Engineer: The target is UPF0102 protein KC900_00375 from an Omnitrophica bacterium.

Target sequence: MSSRSPVPGSGGVAEQLAAERLCQSGYVVREKNYRCPLGEIDIVAEDGDVLCFIEVKFRAGEQQGHPLEAITPAKRRTISLVALHYLQAYAVADDVTVRFDAVAVTLGEDSCEVQIVPGAFESSI

Starting binder: QIENEGNTIRFDLPSSEGYDSREDIEEWIEKVADLFAAIEGNPVKRLLLLLLLESTLQRKFDVSEEEFDAFKERYQEVEDEEEFREALEDILFN

In silico complex, binder last:
């Protein structure tokens, strides 16, 4: 219960950082922490006319491989299902292009890095 | 040190190793304050610095979660290097 304490590297700060980084790159954030019974999407944003469903990945302690290595098939399926729920809930037009992006926040001992990964994975639905 | 290359922004603090005396910590504060000034109010860089400070203050300087939450609120209102230095001095020495 009380484990809602700040995660290492503050999940809230990491998500705020991701949102600011996306805006700096020209994205327009529509919503943060979209939830439905099937799961959650960290950030929903527009990159021009592309509607993006964005996963924020936080890593501490070391730099290992690409952030994409942490998005499992099960996680991709969950995100894809929640995205479909979003499209229906907001009556998004059928001709809108959709993409799944990631923002990787990597925290080392004395360093921090934030990286946008457009098209981090394809829909699994 | 601040690097900005394509889709990636990286931020480095001065090493916190070997800062054991008050004089050493004051020197570290001076270096970090210089970095804050170089950020020039960039929102992404301010958040990168905050995330790094959370880790460093808690791991190296035993700042509690509650103490850091108070610093975080203060940090949001800091406008210049002097205010930032004072906020760091307060959390590290008070």
């Amino acid at each position: 219960m009380s484990s809602r304490s700040p995660v290492p590297g503050s999940g809230g700060v990491a998500e705020q950082l991701a949102a600011e980084r996306l805006c700096q790159s020209g994205y327009v954030v529509r919503e943060k922490n979209y939830r439905c019974p099937l799961g959650e999407i960290d950030i929903v944003a527009e990159d021009g006319d592309v509607l993006c469903f964005i996963e924020v990945k936080f890593r501490a302690g070391e730099q290992q491989g690409h952030p994409l290595e942490a998005i499992t098939p099960a996680k991709r399926r969950t995100i894809s299902l929640v995205a479909l729920h979003y499209l229906q809930a907001y009556a998004v037009a059928d001709d809108v292009t959709v993409r799944f992006d990631a923002v990787a926040v990597t925290l080392g001992e004395d360093s921090c890095e934030v990286q946008i990964v457009p098209g981090a994975f394809e829909s699994s639905i | 040190q601040i690097e900005n290359e394509g889709n990636t922004i990286r931020f480095d603090l001065p090493s916190s190793e070997g800062y054991d005396s008050r004089e050493d910590i004051e020197e570290w504060i001076e270096k970090v304050a210089d970095l804050f000034a170089a950020i020039e109010g960039n929102p992404v860089k301010r958040l990168l610095l905050l995330l790094l400070l959370e880790s460093t203050l808690q791991r190296k300087f035993d700042v509690s979660e509650e103490e850091f939450d108070a610093f975080k609120e203060r940090y949001q209102e800091v406008e210049d290097e002097e205010e930032f230095r004072e906020a760091l001095e307060d959390i590290l020495f008070n």

Analyst: Every structure and binding outcome here is a computed prediction, not a measurement.

Engineer: What does P43T+K60Y do to the starting binder, our first template? Its P43 grazes target E20, and its K60 forms a salt bridge with target E109.

Analyst: The predicted effect is negative, so the template stays. T43 rests against E20, and Y60 hydrogen-bonds to E109. Giving up the charge pair may be the cost, though binder R59 also loses its hydrogen bond to the E109 backbone.

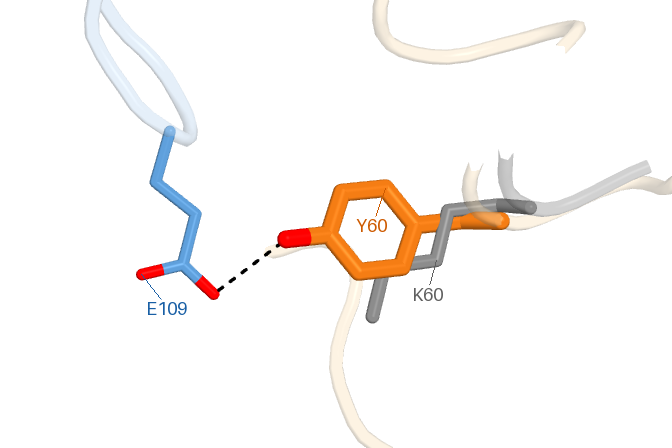
K60Y beside target E109, with the old side chain gray, the new one orange and target residues blue. Here and below, any dashes link polar atoms that lie close in one sampled model; the text counts only contacts that most of the models share.

Engineer: And D12N+L47Q+E65D? Binder D12 brushes target D110 and S111, L47 lies against target Q16, L17 and E20, and E65 touches target P6.

Analyst: A large predicted loss, with no reliable placement of the binder. A polar amide may suit L47's helix-to-helix contact poorly, but any of the three replacements could be responsible.

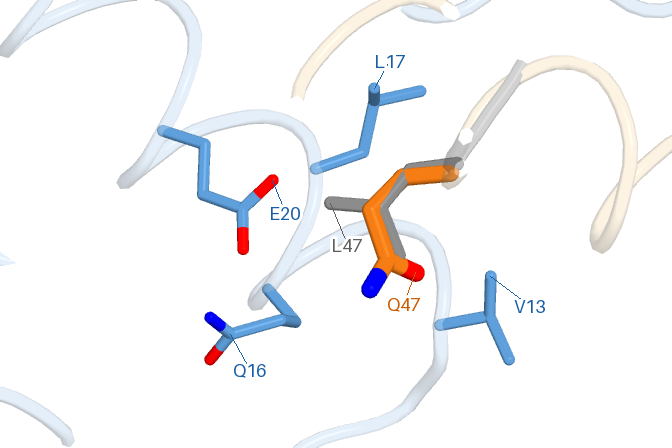
L47Q with target V13, Q16, L17 and E20.

Engineer: What about L47M alone, at that same contact with the target helix?

Analyst: Predicted binding is essentially unchanged, and the template keeps leucine. Methionine reaches the same three target residues, so another long nonpolar side chain seems able to do the job.

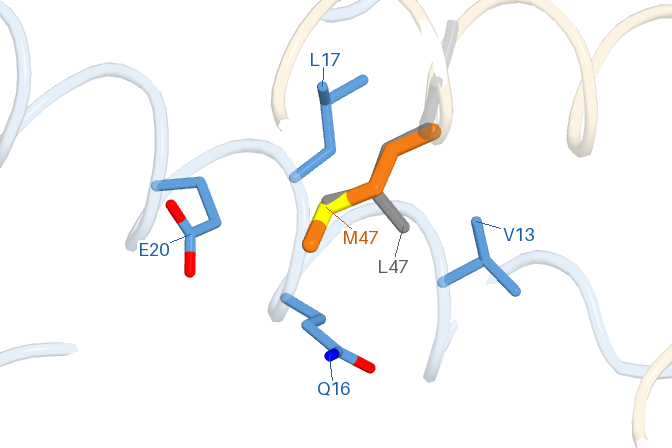
L47M with target V13, Q16, L17 and E20.

Engineer: How does I9T+E54D fare? Binder I9 leans on target R21 and pairs its backbone with target V114, while E54 hydrogen-bonds to target S10.

Analyst: It ranks far higher and becomes the template. T9 keeps the strand pairing and hydrogen-bonds to R21. The shorter D54 lets go of S10 and only skims target P6. Threonine suits a strand and offers arginine a polar partner, a plausible explanation, although neither replacement appears alone.

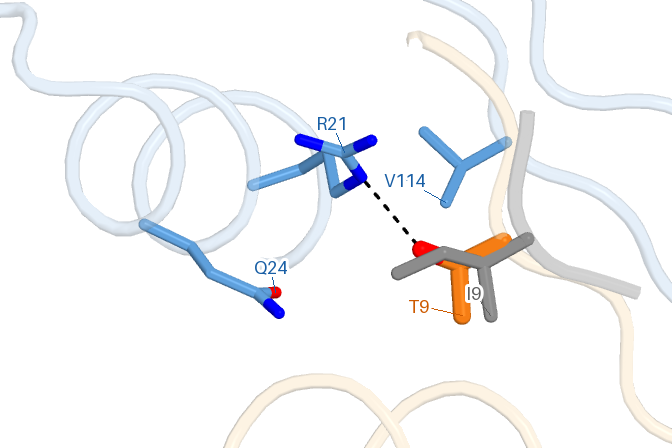
I9T with target R21, Q24 and V114.

Engineer: Take E17L+L48T+L52N. Binder E17 sits near the like-charged target E109. L48 contacts target L17 and C112 through V114, and L52 contacts target L107 and D110 through C112.

Analyst: The calculation strongly disfavors it. The new leucine finds no lasting partner, T48 retains only C112, and N52 touches S111 and hydrogen-bonds to its backbone. Lost nonpolar contact between the target's helix and strand probably outweighs any relief from charge repulsion.

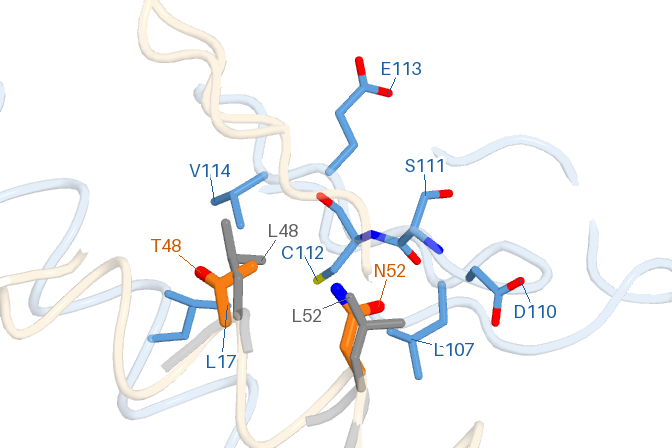
L52N and L48T with target L17, L107 and D110 through V114.

Engineer: What happens with E3D+L50F? Binder E3 has no regular target contact, and L50 only just reaches target V13.

Analyst: Predicted binding is reduced, so neither is kept. Neither new side chain holds on to the target, while binder L48 loses target E113 and V114, and binder L51 trades V13 for target L107. The phenyl ring might disturb how the helix sits, but the contacts leave the cause unclear.

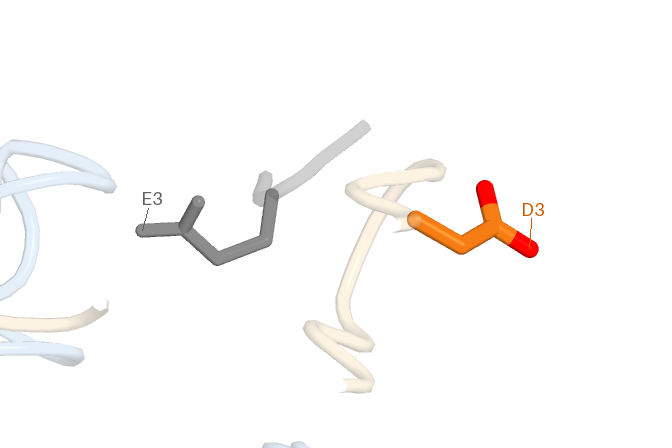
E3D, with the old binder laid onto the new pose and no target residue near enough to draw.

Engineer: And L52A by itself? That leucine touches target L107, D110, S111 and C112.

Analyst: A predicted gain, and this is the new template. Alanine contacts only S111, but binder L13 and S16 pick up contacts with D110, and binder D54 now hydrogen-bonds to target S10. A small, helix-friendly side chain may let the neighboring loop settle against the target. It also suggests that losing leucine's bulk here does not explain the result with N52.

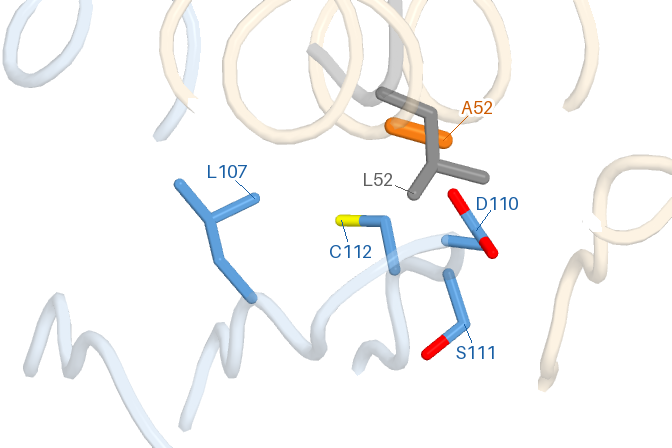
L52A with target L107, D110, S111 and C112.

Engineer: What of D12T? Binder D12 has only glancing contact with target D110 and S111.

Analyst: The predicted effect is neutral, and D12 stays. T12 settles against S111, while binder S16 loses its backbone hydrogen bond to D110. The two changes may offset each other.

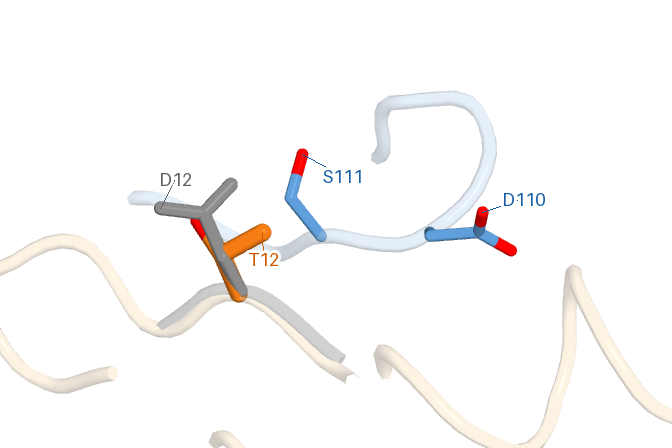
D12T with target D110 and S111.

Engineer: How about S55N? Binder S55 hydrogen-bonds to the backbone of target G108 and E109.

Analyst: It ranks about level with the template, which keeps serine. N55 holds just the G108 bond. Either small polar side chain seems adequate for this loop backbone.

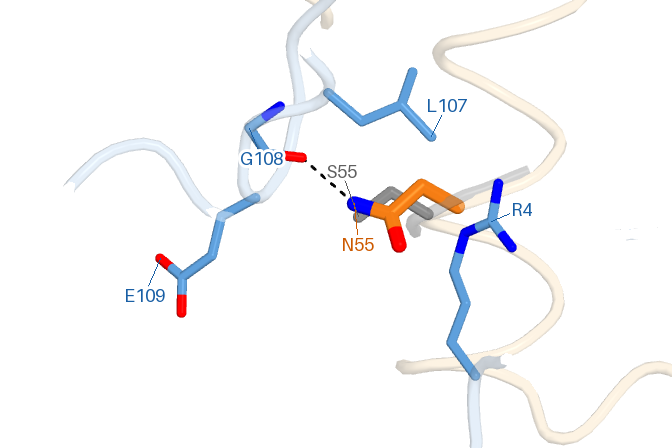
S55N with target R4, L107, G108 and E109.

Engineer: What does N7W do? Binder N7 rests on target I116, and their backbones are hydrogen-bonded.

Analyst: There is no real predicted change, so it is not carried forward. Tryptophan preserves both interactions and also reaches target P118. The backbone pairing, available to either residue, probably matters more than added surface.

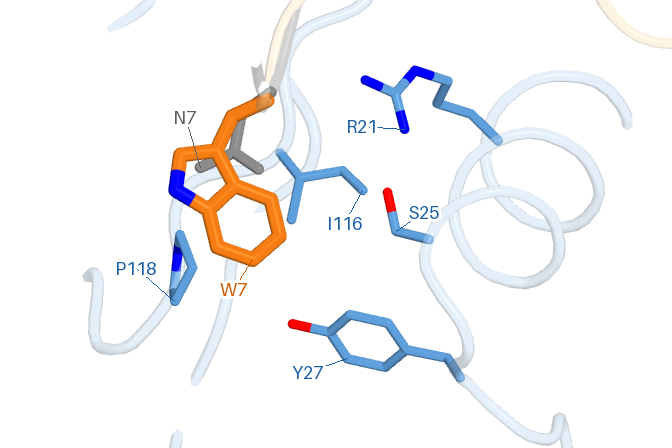
N7W with target R21, S25, Y27, I116 and P118.

Engineer: Consider V44A+E73D. Binder V44 nestles against target E20, R21 and Q24, and E73 touches target V7.

Analyst: That design ranks far lower. A44 reaches only E20, and D73 no longer holds V7. Both side chains are shorter and both shed contacts. I suspect alanine underfills the space against the target helix, but the effects cannot be separated.

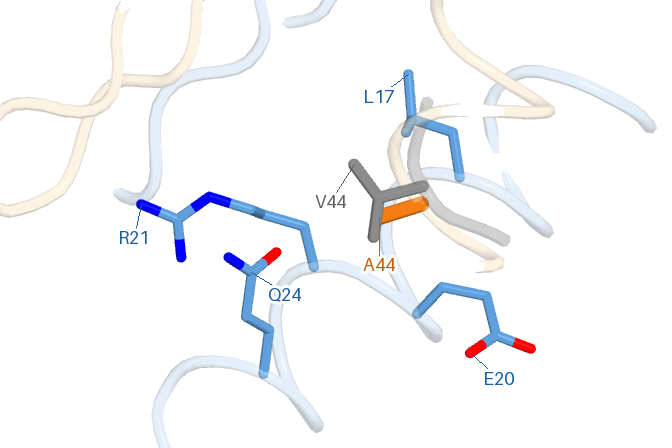
V44A with target L17, E20, R21 and Q24.

Engineer: And T9E+V44Y+L47K? Binder T9 hydrogen-bonds to target R21, V44 meets E20, R21 and Q24, and L47 meets Q16, L17 and E20.

Analyst: The predicted effect is negative, and the template stands. E9 forms a salt bridge with R21, Y44 adds target L17, and K47 lies along the helix and pairs with E20. However, binder R10 loses its hydrogen bond to target S111 and its salt bridge with target E113. The larger side chains may shift the binder enough to spoil those strand contacts.

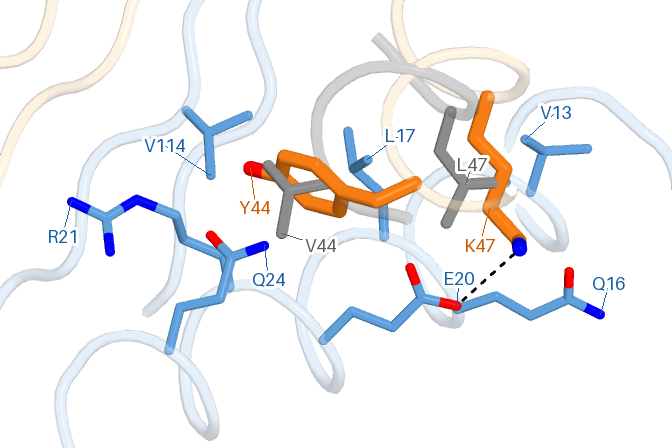
V44Y and L47K with target V13, Q16, L17, E20, R21, Q24 and V114.

Engineer: What about L13K+L47Q? Binder L13 touches target D110 and pairs with its backbone, and L47 sits on target Q16, L17 and E20.

Analyst: Predicted binding is sharply reduced, and the complex is too uncertain to read contacts from. Both designs containing Q47 behave this way, which casts suspicion on it without isolating it. Leucine, methionine and even lysine offer a longer nonpolar stretch, perhaps why they retain a defined pose.

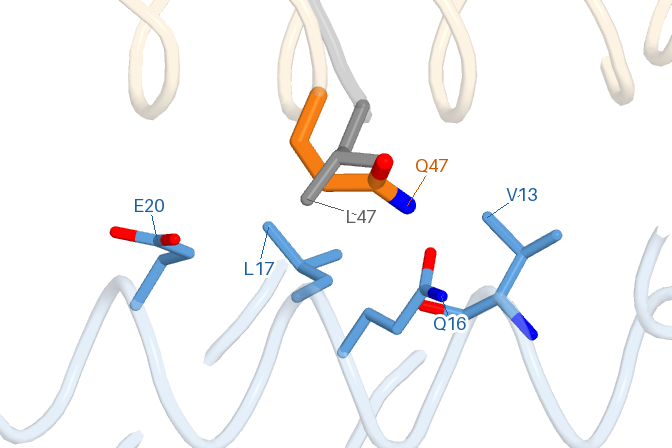
L47Q with target V13, Q16, L17 and E20, the variant laid onto the template's pose.

Engineer: How does L13F+S16K+L48I do? Binder L13 and S16 both hydrogen-bond to target D110, and L48 contacts target L17, C112, E113 and V114.

Analyst: The predicted loss is large. F13 keeps the backbone pairing and spreads over target L107 and E109 through S111, but K16 loses D110 and I48 loses E113. Binder R10 again parts from S111 and E113. The broader aromatic contact apparently cannot make up for the broken polar network.

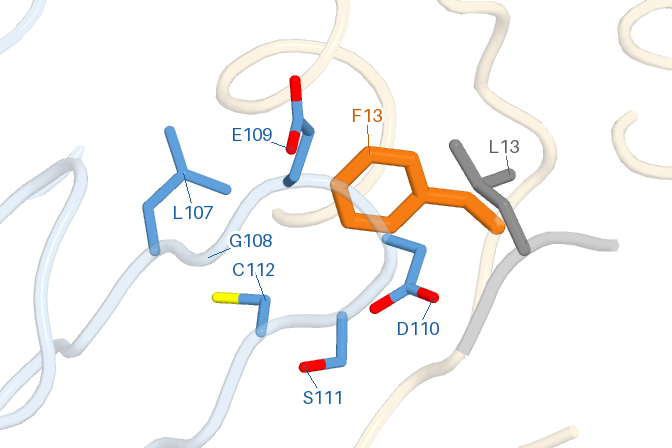
L13F with target L107 through C112.

Engineer: And F11V+N42D+Q58K? Binder F11 pairs its backbone with target C112, while N42 and Q58 make no persistent target contact.

Analyst: The calculation favors it, making it the template. V11 keeps the pairing, D42 hydrogen-bonds to target Q24, and K58 stays clear of the target. Binder V44 also gains target L17. Valine's preference for strands and the new hydrogen bond could both help, but no single replacement can take the credit.

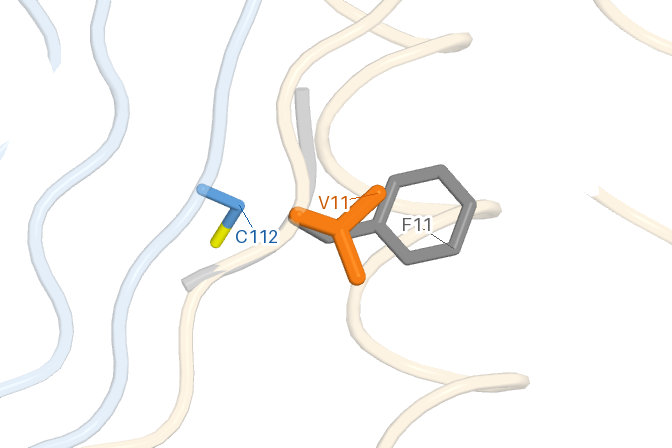
F11V with target C112.

Engineer: What does L51I+D54E do? Binder L51 contacts target S10, V13 and C112, and D54 hydrogen-bonds to S10.

Analyst: Predicted binding is about the same, so the template is retained. I51 keeps V13 and C112, and E54 bonds to the backbone of target G9 instead. Binder K72 and E73 lose touch with target V7, suggesting that those outlying contacts matter little.

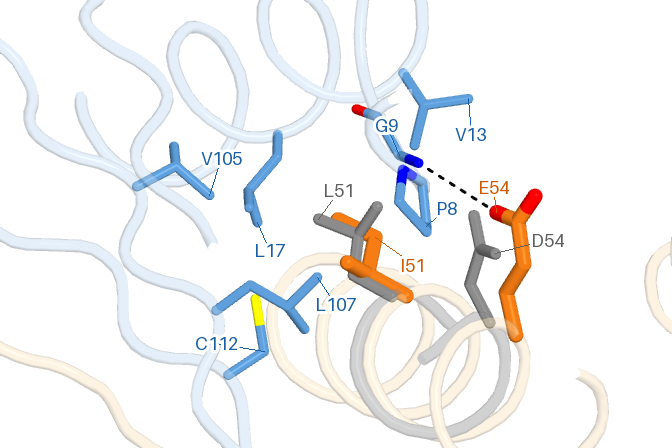
L51I and D54E with target P8, G9, V13, L17, V105, L107 and C112.

Engineer: Which design comes out best overall?

Analyst: The one carrying I9T+F11V+N42D+L52A+E54D+Q58K. It ranks far higher than the starting binder, with a confidently predicted interface.

Final binder: QIENEGNTTRVDLPSSEGYDSREDIEEWIEKVADLFAAIEGDPVKRLLLLLALDSTLKRKFDVSEEEFDAFKERYQEVEDEEEFREALEDILFN

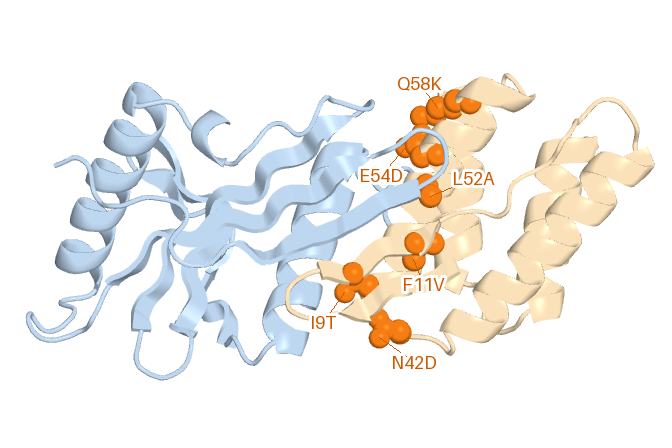
The whole final complex, with the target pale blue, the binder pale orange and side chains that differ from the start as orange spheres.

Engineer: What does this target want from a binder?

Analyst: The predictions favor a strand and a helix working together. Binder positions 7, 9, 11 and 13 pair their backbones with target I116, V114, C112 and D110. Along that strand, the best design has threonine at 9 for target R21, arginine at 10 for target S111 and E113, and valine at 11.

On the binder helix, they favor medium-sized nonpolar side chains against the patch around target V13, L17, C112 and V114: valine at 44, leucine or methionine at 47, leucine at 48, and leucine or isoleucine at 51. Position 52 does best as alanine, the only gain traced to one replacement. Around the rim, polar binder residues meet target Q24 from position 42, S10 from 54, and the G108 to D110 loop from 55, 56 and 59.

The predictions disfavor designs with glutamine at binder position 47, smaller residues at 44 or 48, tyrosine for K60, or R10 pulled from its partners, though all that evidence comes from combined replacements. Extra bulk or new salt bridges do not ensure a predicted gain, especially when existing contacts are lost.